# Antibody Fv variants against a Ferrovibrio DUF2849 protein

The target was the DUF2849 domain-containing protein from Ferrovibrio: MAKAPKLNSQPQIVTANDLRSGDTVYLTVTGGWTRRIAEAAVVANVEAGAALLAEAEAQAKQNIVVAPYLIPVDASVTPPKPIQYREVLRAEGPSTETRPAA

Starting Fv, with heavy and light chains each numbered sequentially: VH: QVQLVQSGAEVKKPGASVKVSCKASGYTFTGSAIHWVRQAPGQGLEWMGRIAFDAPLIKYAPRLQDRVTMTRDTSTSTVYMELSSLRSEDTAVYYCARVDYLYGGSLDYWGQGTTVTVSS VL: DVVMTQSPLSLPVTLGQPASISCKSSQSLLNYLGGNNLNWFQQRPGQSPRRLIYEASNRDSGVPDRFSGSGSGTDFTLKISRVEAEDVGVYYCMQNLLLPYTFGQGTRLEIK

A model of the two together, with the target as the first chain:
């Protein structure tokens, strides 16, 4: 592979798992959680994401979500694409929520 | 009510620079971006670039990247597009438009446009 | 850059009749989640563009249901089931899959 990207300097989003369903979820600008990565709050880098992550961690203590963390994304494409392939798979993965027809 | 209000028309000579403002109101702009699109007289639409509220989220169209600079002032909810080394082919209406990431991120609200005329 | 090609470029239509506009992209607009990154805009004379359709087929709020979008991959269509006088203007498709975003050339719809 070419050089690894500087992951901390890439745009970031917060992901977690919904406590009840286990579904992959993403933190929004309003402090809610969505199953749609297109709706995720995007911050410029890991440092800019500190407040967003702290909000997510507070909600984990309230048993809303499990294991919140920042992930780097390519924000030059729509929806944002996670740089790490495991996170692409999580974004594609099955959900208990019925999705609109493609 | 989402509004994007742009600065007034400009007349410039070749080689000068122009700076167009776009003031946003009526929404919380955290996590959103402003895009700039221009339209030459009688022509179609050309995407110029985007700015979010942090510098790493600024992207320019490759053919303009050497001449365009986008900045923001968070205290006034205003973004700016500056185009330098103006040429006659830069004569156009310049639009700012919002991207709403909640819907897959395309230009859902547009400013009124700013006419920039470059003439010798 | 992704090239977007519209047809027809000029579309005279009789009031009350349907209209159809084609948009073709130089590469697939399917994103990694299976959605189509194709949007339609209307620009009425003297006005800013207005988004009509996003994700190929979803109407924006306030867009009349006589407008519909369809297609997938590289081939997309905007249809107006019954053209009204207020529909006069230029229609653009735009891809937002990859930067830079790119537009079709525009289709001028006129009442004949």
């Amino acid at each position: 592979m070419a050089k690894a990207p500087k992951l901390n300097s890439q745009p970031q989003i917060v992901t977690a798992n919904d406590l009840r369903s286990g579904d992959t979820v993403y933190l929004t600008v309003t402090g809610g959680w969505t199953r749609r990565i297109a709706e995720a709050a995007v911050v410029a880098n890991v440092e800019a994401g500190a407040a967003l992550l702290a909000e997510a961690e507070a909600q984990a203590k309230q048993n809303i979500v499990v294991a919140p963390y920042l992930i780097p994304v390519d924000a030059s494409v729509t929806p944002p694409k996670p740089i790490q392939y495991r996170e692409v798979l999580r974004a594609e993965g099955p959900s208990t929520e019925t999705r609109p027809a493609a | 009510q989402v509004q994007l209000v742009q600065s007034g028309a400009e007349v410039k000579k070749p080689g000068a620079s122009v700076k167009v403002s776009c003031k946003a109101s009526g929404y919380t702009f955290t996590g959103s971006a402003i895009h700039w699109v221009r339209q030459a007289p009688g022509q179609g639409l050309e995407w110029m670039g985007r700015i979010a509220f942090d510098a790493p989220l600024i992207k320019y169209a490759p053919r303009l990247q050497d001449r365009v600079t986008m900045t923001r002032d968070t205290s006034t909810s205003t973004v700016y597009m500056e185009l330098s080394s103006l040429r006659s082919e830069d004569t156009a209406v310049y639009y700012c438009a919002r991207v709403d990431y909640l819907y897959g991120g395309s230009l859902d609200y547009w400013g009124q446009g700013t006419t920039v005329t470059v003439s010798s | 850059d992704v090239v977007m090609t519209q047809s027809p470029l000029s579309l005279p239509v009789t009031l009350g009749q349907p209209a159809s506009i084609s948009c073709k992209s130089s590469q697939s607009l399917l994103n990694y989640l299976g959605g189509n990154n194709l949007n339609w805009f209307q620009q009425r004379p003297g006005q800013s563009p207005r988004r009509l359709i996003y994700e190929a087929s979803n109407r924006d709020s306030g867009v009349p249901d006589r407008f519909s979008g369809s297609g997938s991959g590289t081939d997309f269509t905007l249809k107006i089931s019954r053209v009204e006088a207020e529909d006069v203007g230029v229609y653009y498709c735009m891809q937002n899959l990859l930067l830079p975003y790119t537009f079709g050339q525009g289709t001028r719809l006129e009442i004949k």

All structures and binding changes came from computational assessment of predicted interfaces, and none was measured.

## The CDR3 loops at target T78

In the heavy G105Y + light Y101W variant, predicted recognition of the target was improved over the starting Fv. In CDR-H3, a glycine without a stable contact became a tyrosine resting against target T78. In CDR-L3, light Y101 had hydrogen-bonded to that threonine, whereas tryptophan only grazed it.

The pose shifted, adding a salt bridge from light E55 to target R99 and a main-chain hydrogen bond between light L99 and target S76. The new packing may have outweighed the lost bond, but neither mutation was tested alone. Both were carried into the template, the best design so far and the basis for each new candidate.

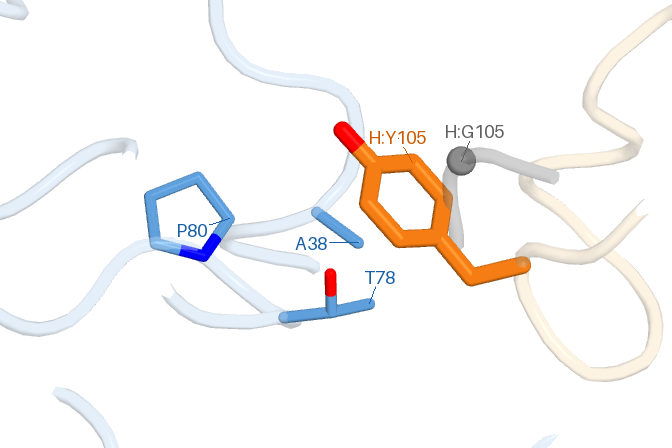
Heavy G105Y beside target A38, T78 and P80, with the old side chain gray, the new one orange and target residues blue. Only one of the repeated predictions is pictured each time, with dashes for its possible hydrogen bonds; only those that persist from model to model count as bonds in the text.

## CDR-L1, CDR-H1 and CDR-H2

Light L33F was predicted to weaken binding greatly relative to the template. This CDR-L1 leucine had lain against target P79 and the helix residue E92. With phenylalanine, the complex could not be modelled reliably, perhaps because a rigid ring did not fit where the smaller, branched side chain had.

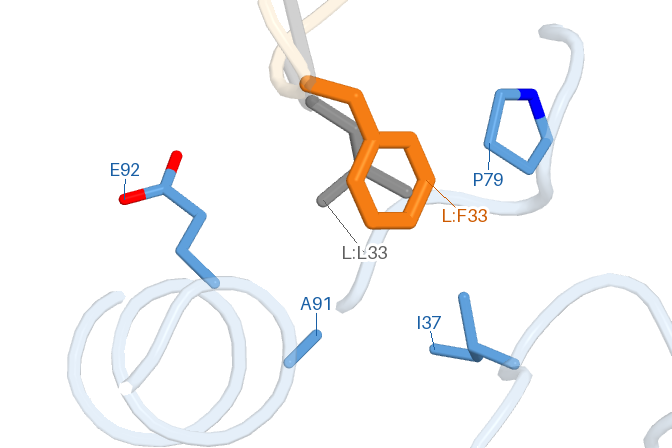
Light L33F laid onto the earlier pose, with target I37, P79, A91 and E92.

The heavy A33F candidate was classed as strongly affinity-reducing in the prediction. The CDR-H1 alanine had made no lasting target contact, yet its replacement left the binding mode uncertain. Contacts did not explain this, although a bulky ring might have disturbed neighbouring antibody loops.

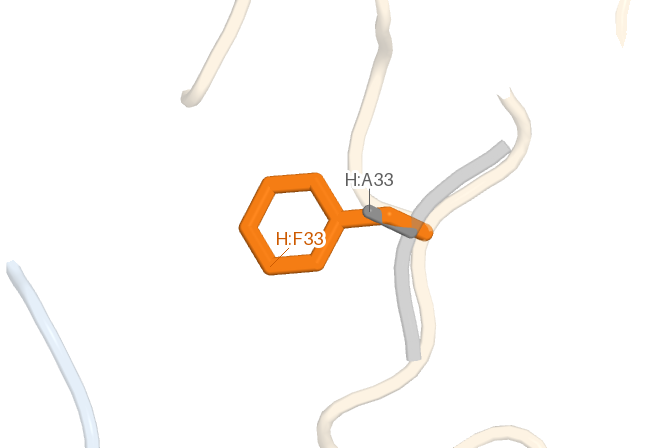
Heavy A33F laid onto the earlier pose, with no target residue near enough to draw.

With light N37T, modelled recognition was much better than in the template. The CDR-L1 asparagine had hydrogen-bonded to the backbone of target T78, and threonine packed against that residue instead. Light N31 now bonded to the target T78 backbone, while heavy L57 regained a contact with target P11 seen in the starting Fv. The compact, branched side chain probably let the loop settle while a neighbour supplied the polar bond. The mutation joined the template.

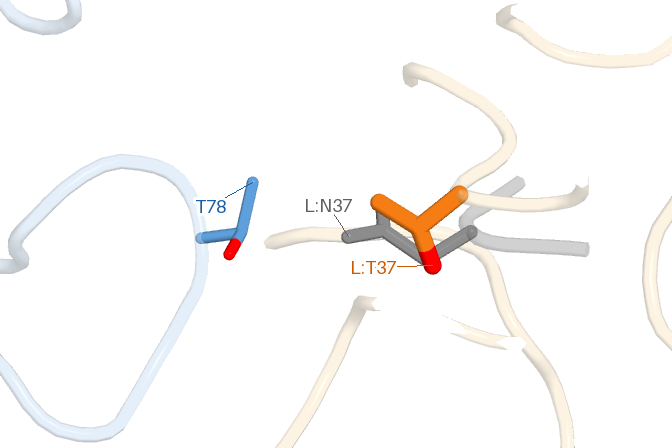
Light N37T next to target T78.

Heavy T30V was expected to weaken binding sharply. In CDR-H1, threonine had only brushed target V29, whereas valine packed against it. That added contact did not account for the loss. The two side chains are similar in shape, so the missing hydroxyl may have mattered to the loop or its hydration.

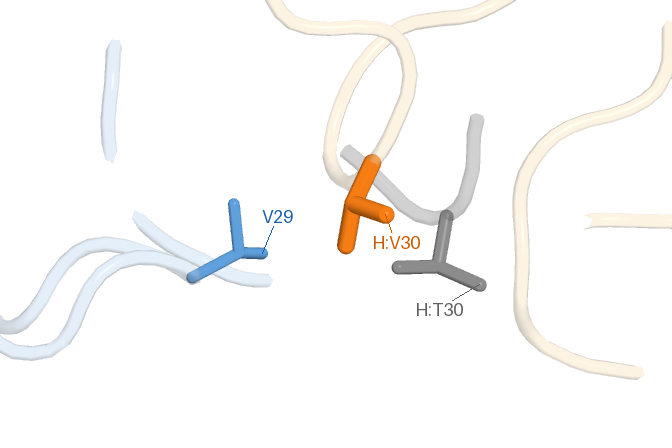
Heavy T30V next to target V29.

Light N31Y fell into the strongly affinity-reducing class of predictions. The asparagine had both bonded to the target T78 backbone and leaned on target P79. Tyrosine gave no dependable placement, plausibly because its ring was too large and held its hydroxyl too far out to replace the short amide.

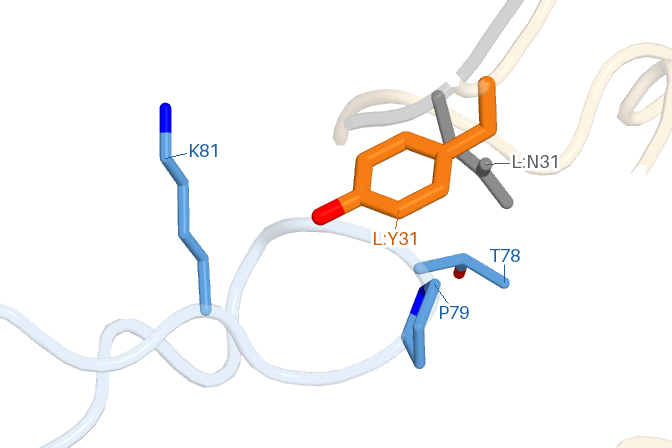
Light N31Y superimposed on the earlier pose, with target T78, P79 and K81.

In the heavy F53I + light N31R variant, computed recognition was far poorer than in the template. Heavy F53 in CDR-H2 had covered target V42, and light N31 had engaged target T78 and P79. The pair yielded no trustworthy complex. Isoleucine may have offered too little surface, or arginine may have been too long for the backbone bond, but their effects could not be separated.

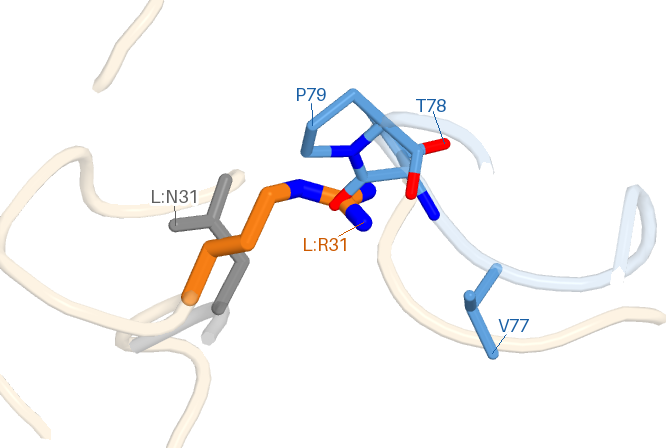
Light N31R superimposed on the earlier pose, with target V77, T78 and P79.

The model suggested that light N31P would weaken binding severely, and it could not place the Fv with confidence. Proline has no hydrogen-bond donor to offer the target T78 backbone and also constrains its own loop. Excess bulk therefore seemed unlikely to be the only way to spoil this position.

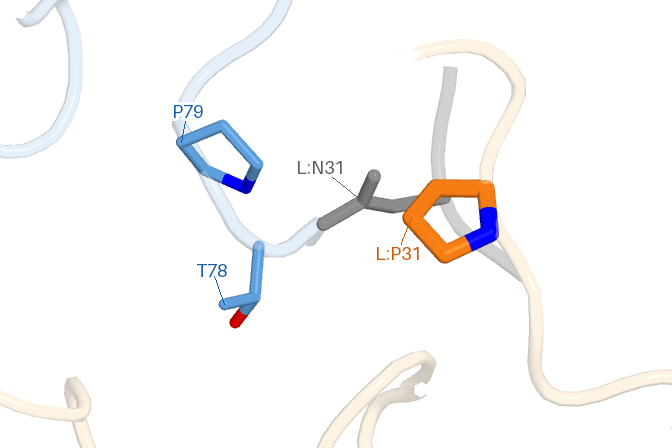
Light N31P laid onto the earlier pose, with target T78 and P79.

Heavy F53I + light L33W was computed to be strongly affinity-reducing. It replaced the ring against target V42 and the leucine against target P79 and E92, and no reliable arrangement emerged. Crowding by tryptophan would agree with the light L33F result, although heavy F53I, never tried alone, could also have contributed.

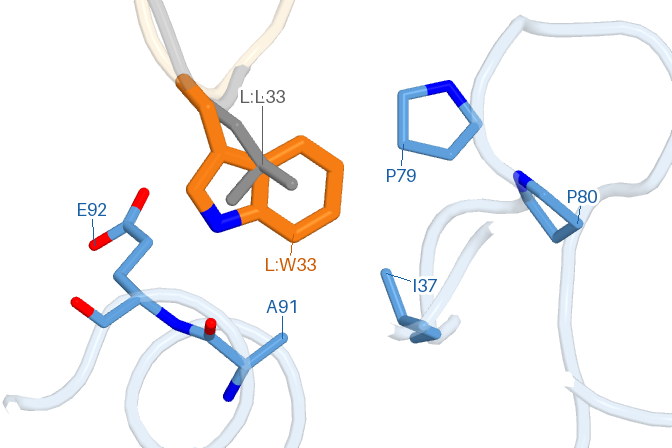
Light L33W laid onto the earlier pose, with target I37, P79, P80, A91 and E92.

## Loops across both chains

For heavy I58L + heavy L102D, predicted recognition dropped far below that of the template. Heavy I58 in CDR-H2 had lacked a persistent target contact, while heavy L102 in CDR-H3 had rested on the helix residue E39 of the target. The new contacts were unresolved. Repulsion between aspartate and glutamate was a plausible cause, though an indirect effect of heavy I58L remained possible.

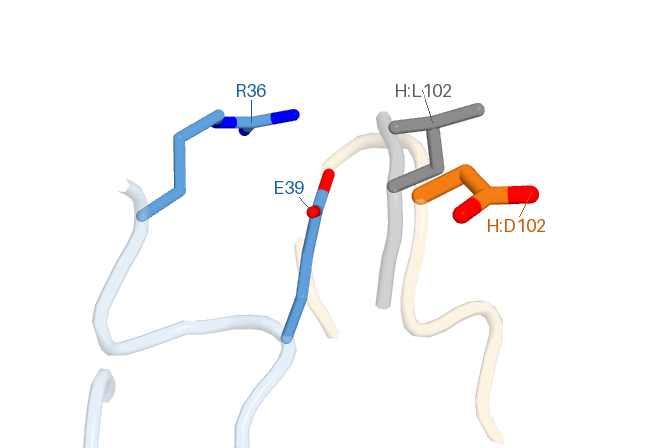
Heavy L102D near target R36 and E39.

Heavy A55Y + light E55W was predicted to make binding much weaker. Unlike the alanine, the CDR-H2 tyrosine spread over target P11, V42, V43, A44 and A75, with a main-chain hydrogen bond to target V42. In CDR-L2, light E55 no longer held its earlier salt bridge in the template, and tryptophan found no steady partner either.

Meanwhile, heavy L57 lost target P11 and V42, and heavy Y105 lost target P80. The new tyrosine may have gained its contacts by displacing better ones, although the tryptophan's share was unknown.

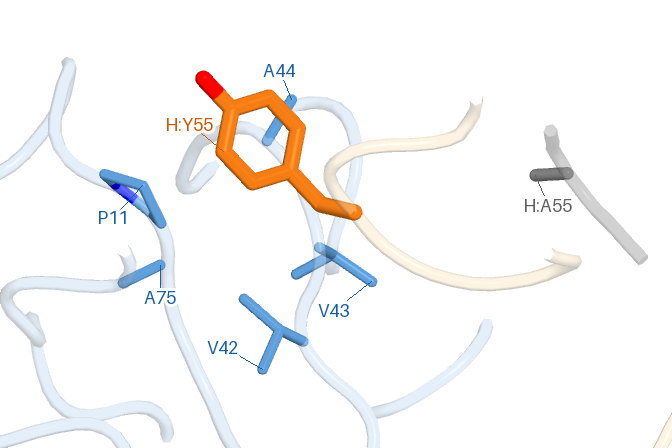
Heavy A55Y with the old binder laid onto the new pose, beside target P11, V42, V43, A44 and A75.

The prediction for light Y32F + light L98Y was a large reduction in affinity. Light Y32 in CDR-L1 had lain along target P79, P80, K81, P82 and V88 and hydrogen-bonded to the target P80 backbone. Light L98 in CDR-L3 had touched target V77. With no credible pose to inspect, either the loss of a hydroxyl at light 32 or the added bulk at light 98 could have been responsible.

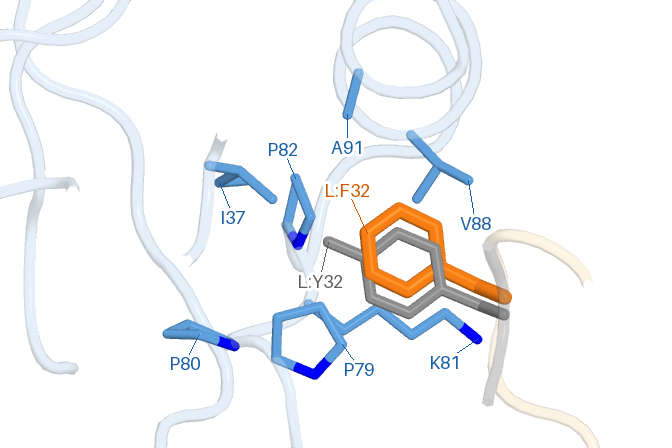
Light Y32F among target I37, P79, P80, K81, P82, V88 and A91.

In the heavy T30V + light N31Q variant, modelled recognition was far worse than in the template, and the docking was uncertain. Glutamine kept the amide but added a methylene, possibly overshooting the target T78 backbone. However, heavy T30V, beside target V29, had already been damaging alone, so this candidate said little about glutamine itself.

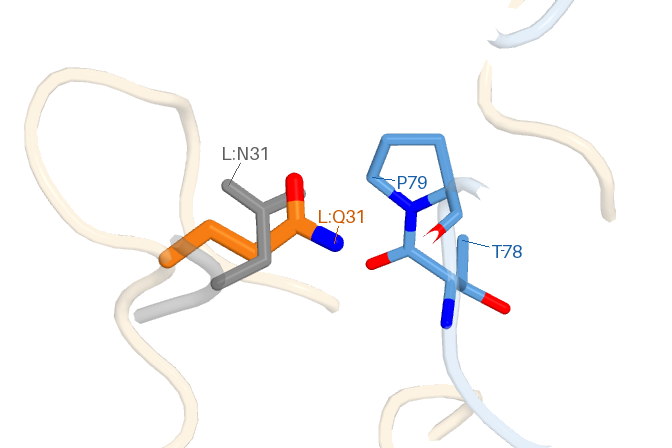
Light N31Q superimposed on the earlier pose, with target T78 and P79.

## CDR-H3 and CDR-L3

Heavy L102S was expected to strengthen binding. Where leucine had simply pressed against target E39, serine hydrogen-bonded to it and also bonded through its backbone to target R36. A small, neutral donor apparently suited this charged patch better than a hydrocarbon. That reading also fitted the earlier aspartate candidate, whose carboxylate would normally be unable to donate such a bond. Serine was kept in the template.

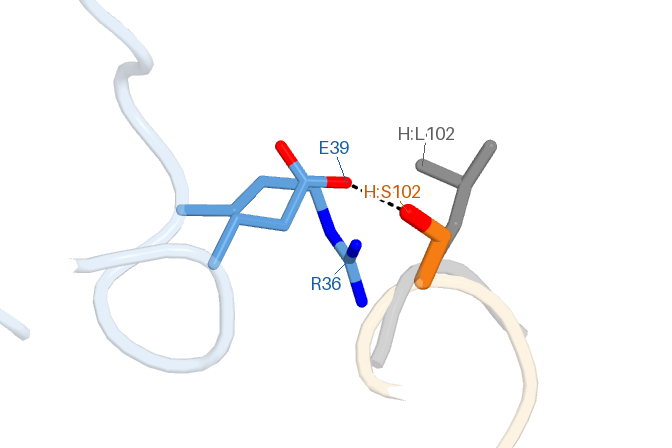
Heavy L102S beside target R36 and E39.

Light L98D was classed by the model as strongly affinity-reducing. Leucine had made a hydrophobic contact with target V77, and aspartate left no well-defined complex. Placing a charge against valine would probably cost hydration without providing a polar partner in return.

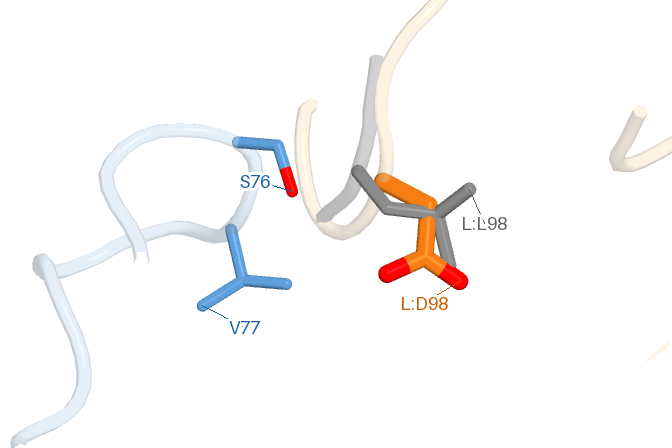
Light L98D laid onto the earlier pose, with target S76 and V77.

With heavy Y105M, predicted recognition was poorer than in the template. Methionine kept the tyrosine's contacts with target A38, T78 and P80 and added target P79, but heavy S102 lost its hydrogen bond to target E39. The rigid ring may have braced CDR-H3 better than a flexible chain, in keeping with the earlier gain when glycine was replaced. Tyrosine was retained.

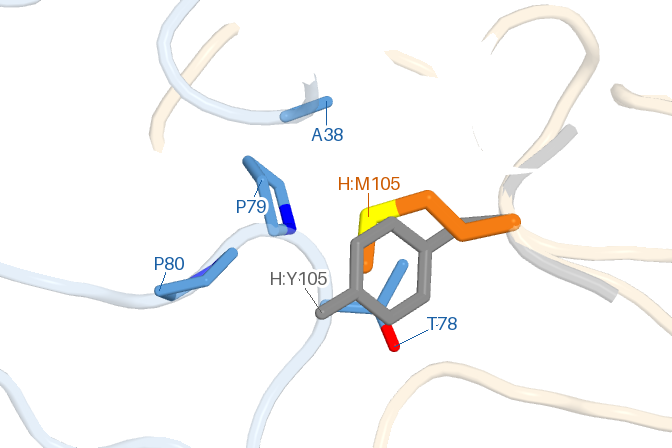
Heavy Y105M against target A38, T78, P79 and P80.

## The whole interface

The best design combined heavy L102S + heavy G105Y + light N37T + light Y101W and was predicted to bind far better than the starting Fv, with a confidently modelled interface.

Its sequence was: VH: QVQLVQSGAEVKKPGASVKVSCKASGYTFTGSAIHWVRQAPGQGLEWMGRIAFDAPLIKYAPRLQDRVTMTRDTSTSTVYMELSSLRSEDTAVYYCARVDYSYGYSLDYWGQGTTVTVSS VL: DVVMTQSPLSLPVTLGQPASISCKSSQSLLNYLGGNTLNWFQQRPGQSPRRLIYEASNRDSGVPDRFSGSGSGTDFTLKISRVEAEDVGVYYCMQNLLLPWTFGQGTRLEIK

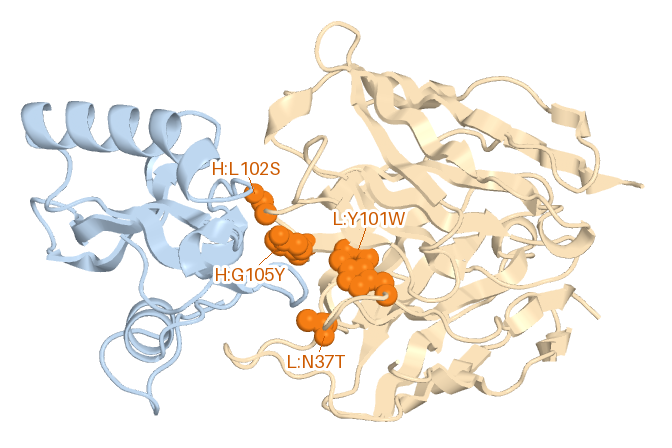
The final complex, with the target pale blue, the binder pale orange and side chains that differ from the start as orange spheres.

The predictions favored a close fit along the target loop from A75 to P82, combining hydrogen bonds with packing on its prolines. In CDR-L1, this meant a short amide at light 31, tyrosine at light 32, an aliphatic leucine at light 33 and a compact threonine at light 37. In CDR-L3, light L98 supplied a hydrophobic partner for target V77, while the backbones of light N96 and L97 bonded to target T78 and that of light L99 to target S76.

On the heavy chain, the predictions favored an aromatic residue at 105, spanning target A38, T78 and P80, and a small neutral donor at 102, facing target R36 and E39. Heavy R50 bonded to the target A75 backbone, and heavy P56 and L57 covered target A44, P11 and V42, though these binder positions were not varied.

The predictions disfavored large rings at light 31, light 33 and heavy 33, proline at light 31, valine at heavy 30, and candidates placing an acid beside target V77 or E39. They also argued against extra packing that came at the expense of existing contacts.